A minibinder against a helicase associated domain-containing protein

The surface we are looking at belongs to a helicase associated domain-containing protein from Streptomycetaceae. One helix runs through the middle of the site, flanked by a short strand and another helix, and an 84-residue minibinder covers it with two helices of its own.

Here is the target: MQPLQAPSPTPAAGRAAKGPSKASQAFQRGLAALTQYIAREGHHRVPRSHTEQITVEGEVTPVRLGVFMSNTKQRRDKLGDPQRAALRELGIEWA

And here is the starting binder: DSESIQILAYFVQIVRRAIRRRRNPRQLRKLLRVAQILIEEAIREARGRNRRSRREYRILRKLLREVERLLRRLERRDRRRRSD

Backbone model:
């Protein structure tokens, strides 16, 4: 599942979307992993091959964070305003 | 009980732990603002939905209040450090 499927493009997706979509959840998962990485490392330079373990509801889930960063950058024109704002807040300049 | 709520709760826990370690207050404030952005969007998406969304809305509001409290705590610490 690709994390970059958040805010699918259509006018409905960004505003009147149903509850948390699978794409939104994937983006949130990637962002939680990024947040954990930054909190630990102090920067957002994530190696392409890096996998970050997150714990959701007691269950450890691997997130391919390096891939998430690369895919999100490549598809940045499809980010919604909230996702873009979140990434910019973390210091991701290309967002 | 949705995965989104679980992920957002985990997000807040990450920041809470980092605050306890008293490191990188500017970075921590940024992480809390990210949490705020995401939770507010989730609240917006839950509004005007079905009865199940009511429970999720309540949980999201609780998370948002915790984030706001933590931001206020960090802002007091940041102002204190600058004044001295």
């Amino acid at each position: 599942m690709q994390p970059l499927q958040a805010p699918s493009p259509t006018p409905a997706a960004g505003r009147a979307a149903k509850g948390p979509s699978k794409a939104s959840q994937a983006f949130q998962r990637g962002l939680a992993a990024l947040t954990q990485y930054i909190a630990r490392e102090g920067h957002h330079r994530v190696p392409r091959s890096h996998t970050e373990q997150i714990t959701v509801e007691g269950e450890v889930t691997p997130v391919r964070l390096g891939v998430f960063m690369s895919n999100t950058k490549q598809r940045r024109d499809k980010l919604g305003d909230p996702q873009r704002a979140a990434l910019r807040e973390l210091g991701i300049e290309w967002a | 009980d949705s995965e989104s709520i679980q992920i957002l709760a985990y997000f807040v826990q990450i920041v809470r732990r980092a605050i306890r370690r008293r490191r990188n207050p500017r970075q921590l404030r940024k992480l809390l603002r990210v949490a705020q952005i995401l939770i507010e969007e989730a609240i917006r998406e839950a509004r005007g939905r079905n009865r199940r969304s009511r429970r999720e809305y309540r949980i999201l509001r609780k998370l948002l209040r915790e984030v706001e409290r933590l931001l206020r705590r960090l802002e007091r610490r940041d102002r204190r450090r600058r004044s001295d």

Every structure and binding effect I describe is computed, not measured.

The binder's first helix lays Ile7, Phe11 and Ile14 along the target's central helix, while Tyr10 reaches the strand. Its second helix spans the target from Gly42 to Pro82. Each candidate is one mutation of the parent sequence, meaning the best design so far, and mutations always refer to the binder.

We begin with A18I, in the first helix, where alanine only grazes the target's Ala39. A18I versus the parent sequence: predicted weaker. Isoleucine rests against Ala39, but the binder's Ile14 loses its contact with the target's Thr35. The extra bulk may disturb that neighbour, despite new contacts elsewhere, and alanine stays.

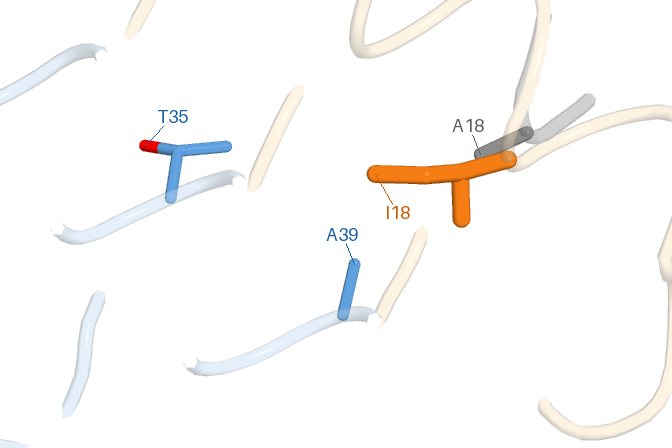
A18I, with the old side chain in gray, the new in orange, and the target's Thr35 and Ala39 in blue. Only one of the repeated predictions is pictured each time, with dashes for its possible hydrogen bonds; the text goes by what most predictions agree on, which may be fewer bonds.

Next is Q27I, early in the second helix, where glutamine lies against the target's Ile38 and Gly42. Scoring places its predicted binding above the parent's. Isoleucine keeps only the Gly42 contact, so the benefit probably comes from its character: glycine leaves the backbone open for a nonpolar group to cover. We carry Q27I forward.

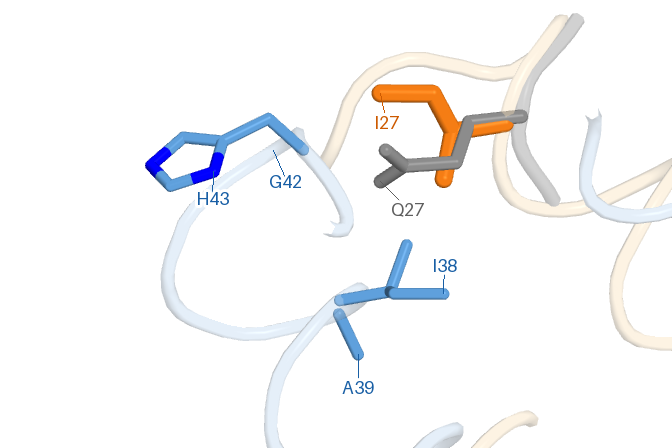
Q27I beside the target's Ile38, Ala39, Gly42 and His43.

I27N replaces that isoleucine, on the target's Gly42, with a small amide. The predicted outcome is a large loss of affinity. Asparagine touches the target's Ile38 instead, and may be giving up water without earning a hydrogen bond in return.

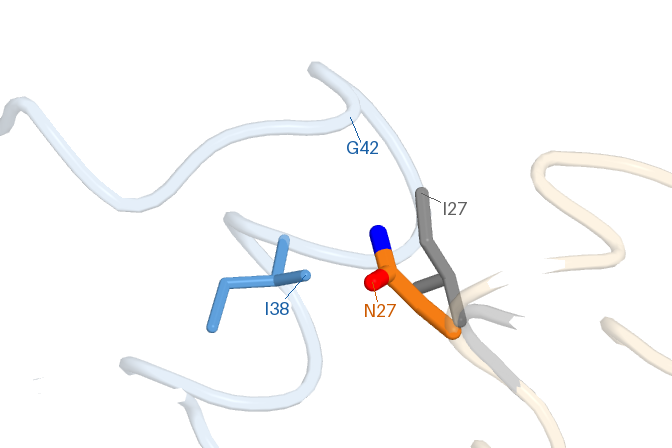
I27N with the target's Ile38 and Gly42.

I27S tries a small hydroxyl in place of the same isoleucine over Gly42. Against the parent, it is predicted to be much weaker. Serine just brushes the target's Ile38, and seems too short and polar to cover this patch. Isoleucine remains.

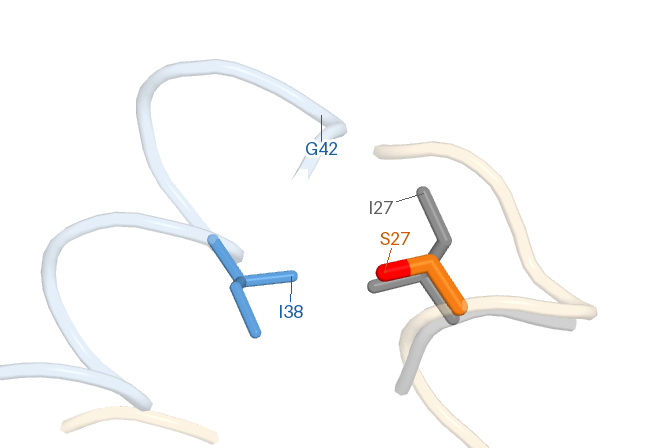
I27S near the target's Ile38 and Gly42.

Further along the second helix, A42V enlarges an alanine that has no lasting contact with the target. The calculation places it about level with the parent. Valine scarcely reaches the target's Gln28, probably too little to matter. With a tie like this, the parent stays unchanged.

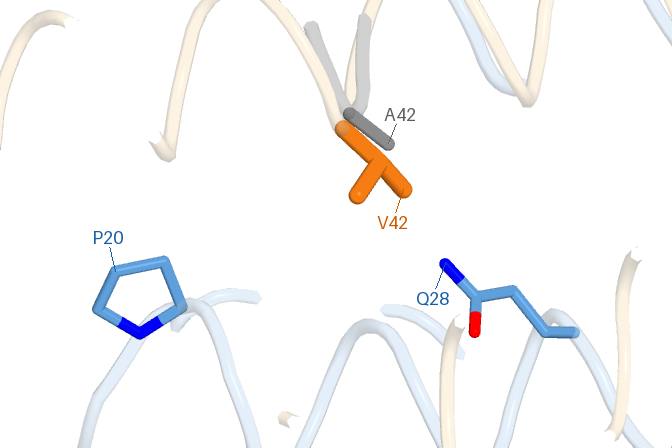
A42V with the target's Pro20 and Gln28.

L8Y puts an aromatic ring on the first helix, where leucine has no regular partner on the target. The predicted outcome is essentially no change in affinity. Tyrosine leans on the target's Gln28 and hydrogen bonds to it, but that bond may simply replace one with water.

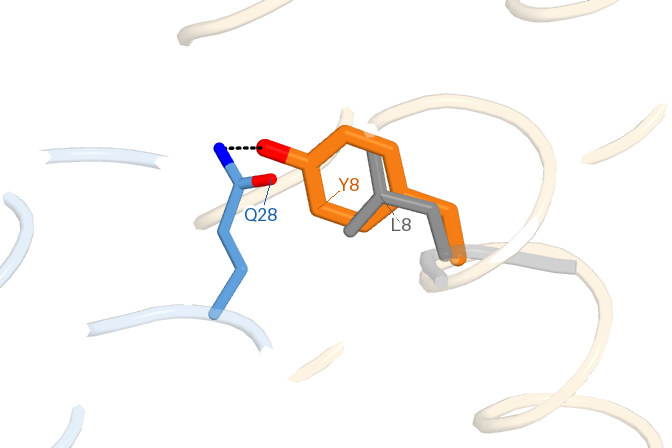
L8Y beside the target's Gln28.

A46H changes an alanine late in the second helix that sits clear of the target. A46H versus the parent: roughly equivalent in the prediction. Histidine finds no steady partner either, which suggests this position lies outside the interface.

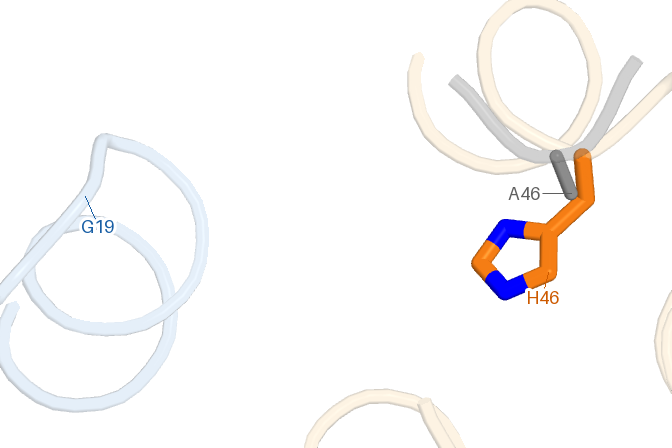
A46H with the target's Gly19.

I14L swaps one isomer for another in the first helix, where isoleucine sits against the target's Thr35 and Gln36. Its computed binding falls far below the parent's. Leucine holds Gln36 but loses Thr35. Isoleucine branches closer to the backbone, and that shape apparently fits here in a way that equal size and greasiness cannot replace. We keep Ile14.

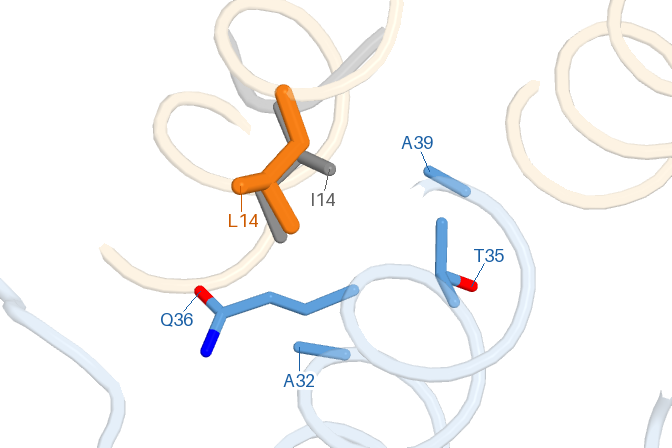
I14L among the target's Ala32, Thr35, Gln36 and Ala39.

E41K reverses a charge on the second helix, where glutamate rests on the target's Pro82. The predicted outcome is about the same affinity. Lysine rests on Pro82 too, so the contact probably depends on the hydrocarbon stem that both side chains share.

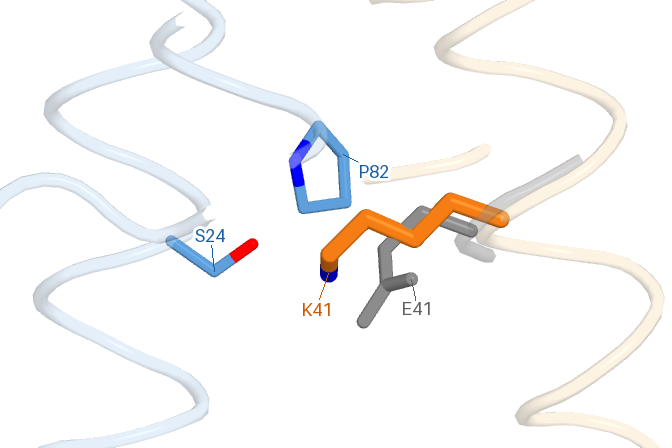
E41K with the target's Ser24 and Pro82.

R33N shortens a second-helix arginine that lies along the target's Glu89 and forms a salt bridge with it. Compared with the parent, modelled binding is about equivalent. Asparagine still touches Glu89 and offers it a hydrogen bond, which may compensate for the missing charge pair.

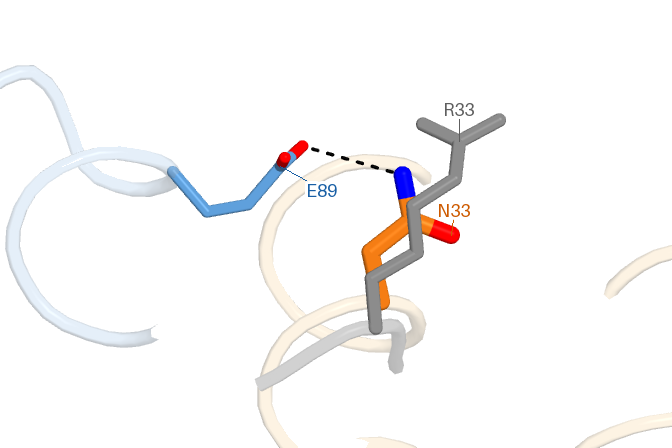
R33N beside the target's Glu89.

With L8F we return to the binder's Leu8, which makes no consistent contact across the interface. The prediction puts this candidate roughly level with the parent. Phenylalanine meets the target's Gln28, as tyrosine does, so covering that residue seems to bring little, with or without a hydroxyl.

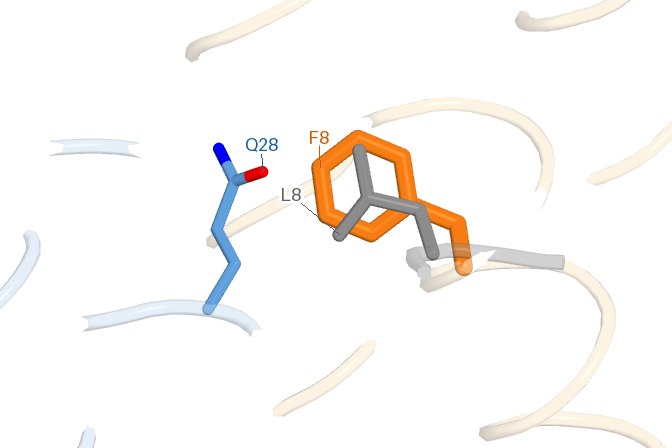
L8F next to the target's Gln28.

S4V, near the start of the first helix, removes a serine that hydrogen bonds to the target's Gln28. The predicted outcome is no appreciable change in affinity. Valine only skims the target's Gln25 and Gln28, suggesting that the lost bond contributes little.

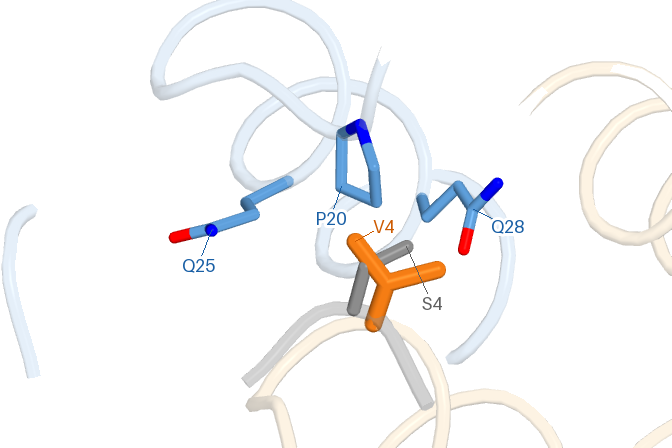
S4V with the target's Pro20, Gln25 and Gln28.

I27K brings a long, charged side chain to where isoleucine covers the target's Gly42. I27K versus the parent: predicted far weaker. Lysine does hydrogen bond to the Gly42 backbone, but that presumably cannot repay the lost nonpolar contact and the cost of partly shielding a charge from water. Ile27 stays.

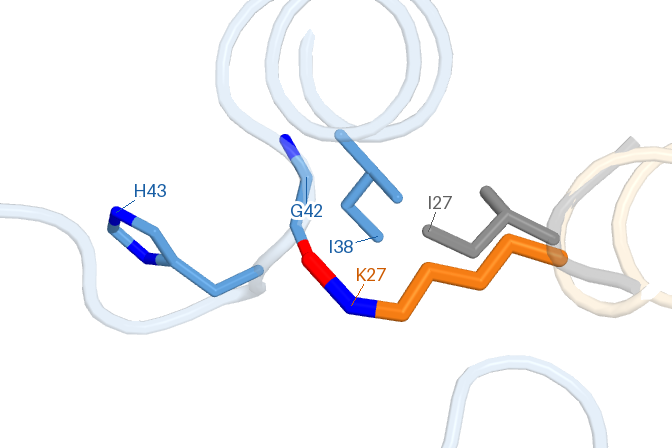
I27K beside the target's Ile38, Gly42 and His43.

E45F replaces a second-helix glutamate that lightly touches the target's Ser24. Scoring leaves its predicted binding about level with the parent's. The ring settles against the target's Ala17, Gly19 and Pro20. That stretch may be too flexible to reward packing, though the contacts alone don't explain the tie.

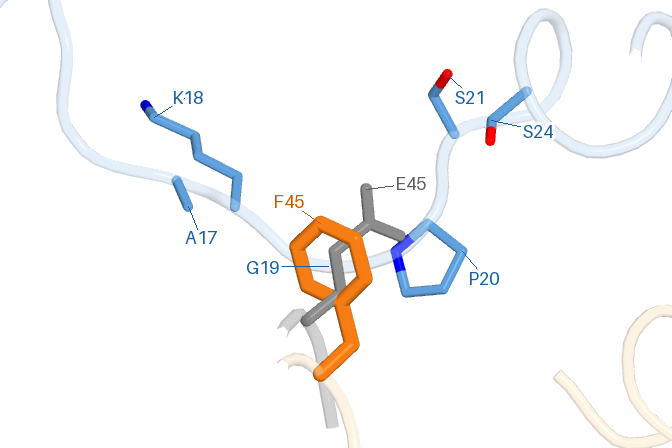
E45F with the target's Ala17 through Ser21, and Ser24.

A46F offers a large ring in place of the binder's Ala46, which has no stable target contact. Predicted affinity is essentially unchanged. Like histidine, phenylalanine fails to engage the target, so size appears to be of no help here.

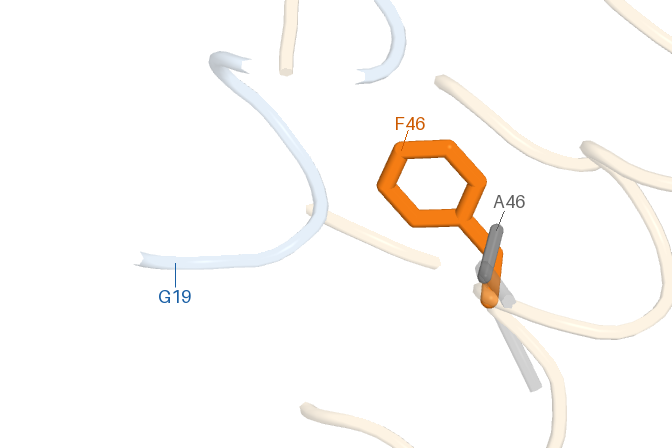
A46F with the target's Gly19.

E3H alters a first-helix glutamate that touches the target's Gln25 and forms a salt bridge with its Arg29. Set against the parent, it is predicted to be about equivalent. Histidine keeps Gln25 and gives up the bridge, which is probably worth little at a water-exposed edge.

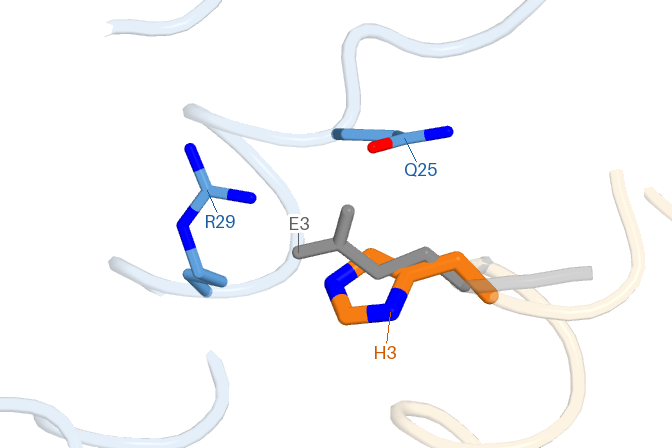
E3H near the target's Gln25 and Arg29.

F11M takes us to the middle of the first helix, where phenylalanine presses on the target's Leu31, Ala32 and Thr35. The calculation places its binding above the parent's. Methionine keeps Leu31 and Ala32 and lets go of Thr35. The contacts don't account for the gain, but a flexible chain may fit this space more comfortably than a rigid ring. We keep F11M.

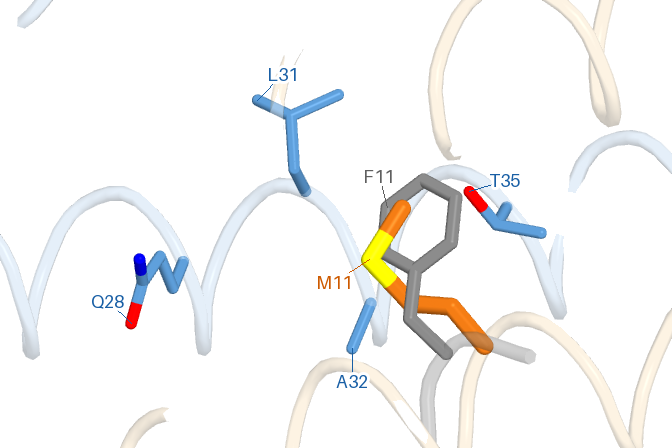
F11M among the target's Gln28, Leu31, Ala32 and Thr35.

The best design overall therefore carries Q27I and F11M. It is predicted to bind far better than the starting binder, and its interface is modelled with confidence.

Here is its sequence: DSESIQILAYMVQIVRRAIRRRRNPRILRKLLRVAQILIEEAIREARGRNRRSRREYRILRKLLREVERLLRRLERRDRRRRSD

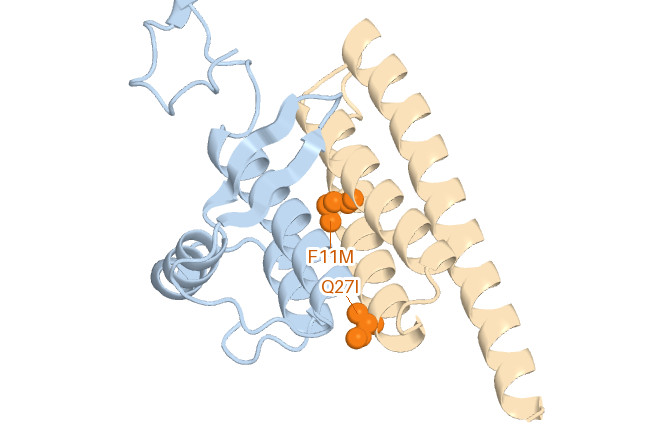
The whole final complex, with the target in pale blue, the binder in pale orange, and the side chains from F11M and Q27I as orange spheres.

So what does this target want? The predictions favor nonpolar side chains of the appropriate shape at three binder positions: methionine at 11, against the target's Leu31 and Ala32; isoleucine at 14, against its Thr35 and Gln36; and isoleucine at 27, over its Gly42. The binder's Ile7, Tyr10, Leu31, Val34, Ile37 and Leu38 complete the largely hydrophobic face, with Tyr10 hydrogen bonding to the target's Gln36 and the backbone of its Thr55, although no candidate tests those positions.

Around the rim, the predictions are tolerant. Giving up a salt bridge at binder position 3 or 33, reversing the charge at 41, or adding a ring at 8, 45 or 46 makes little difference. What they advise against is a polar or charged residue at 27, leucine at 14, and the bulk of isoleucine at 18.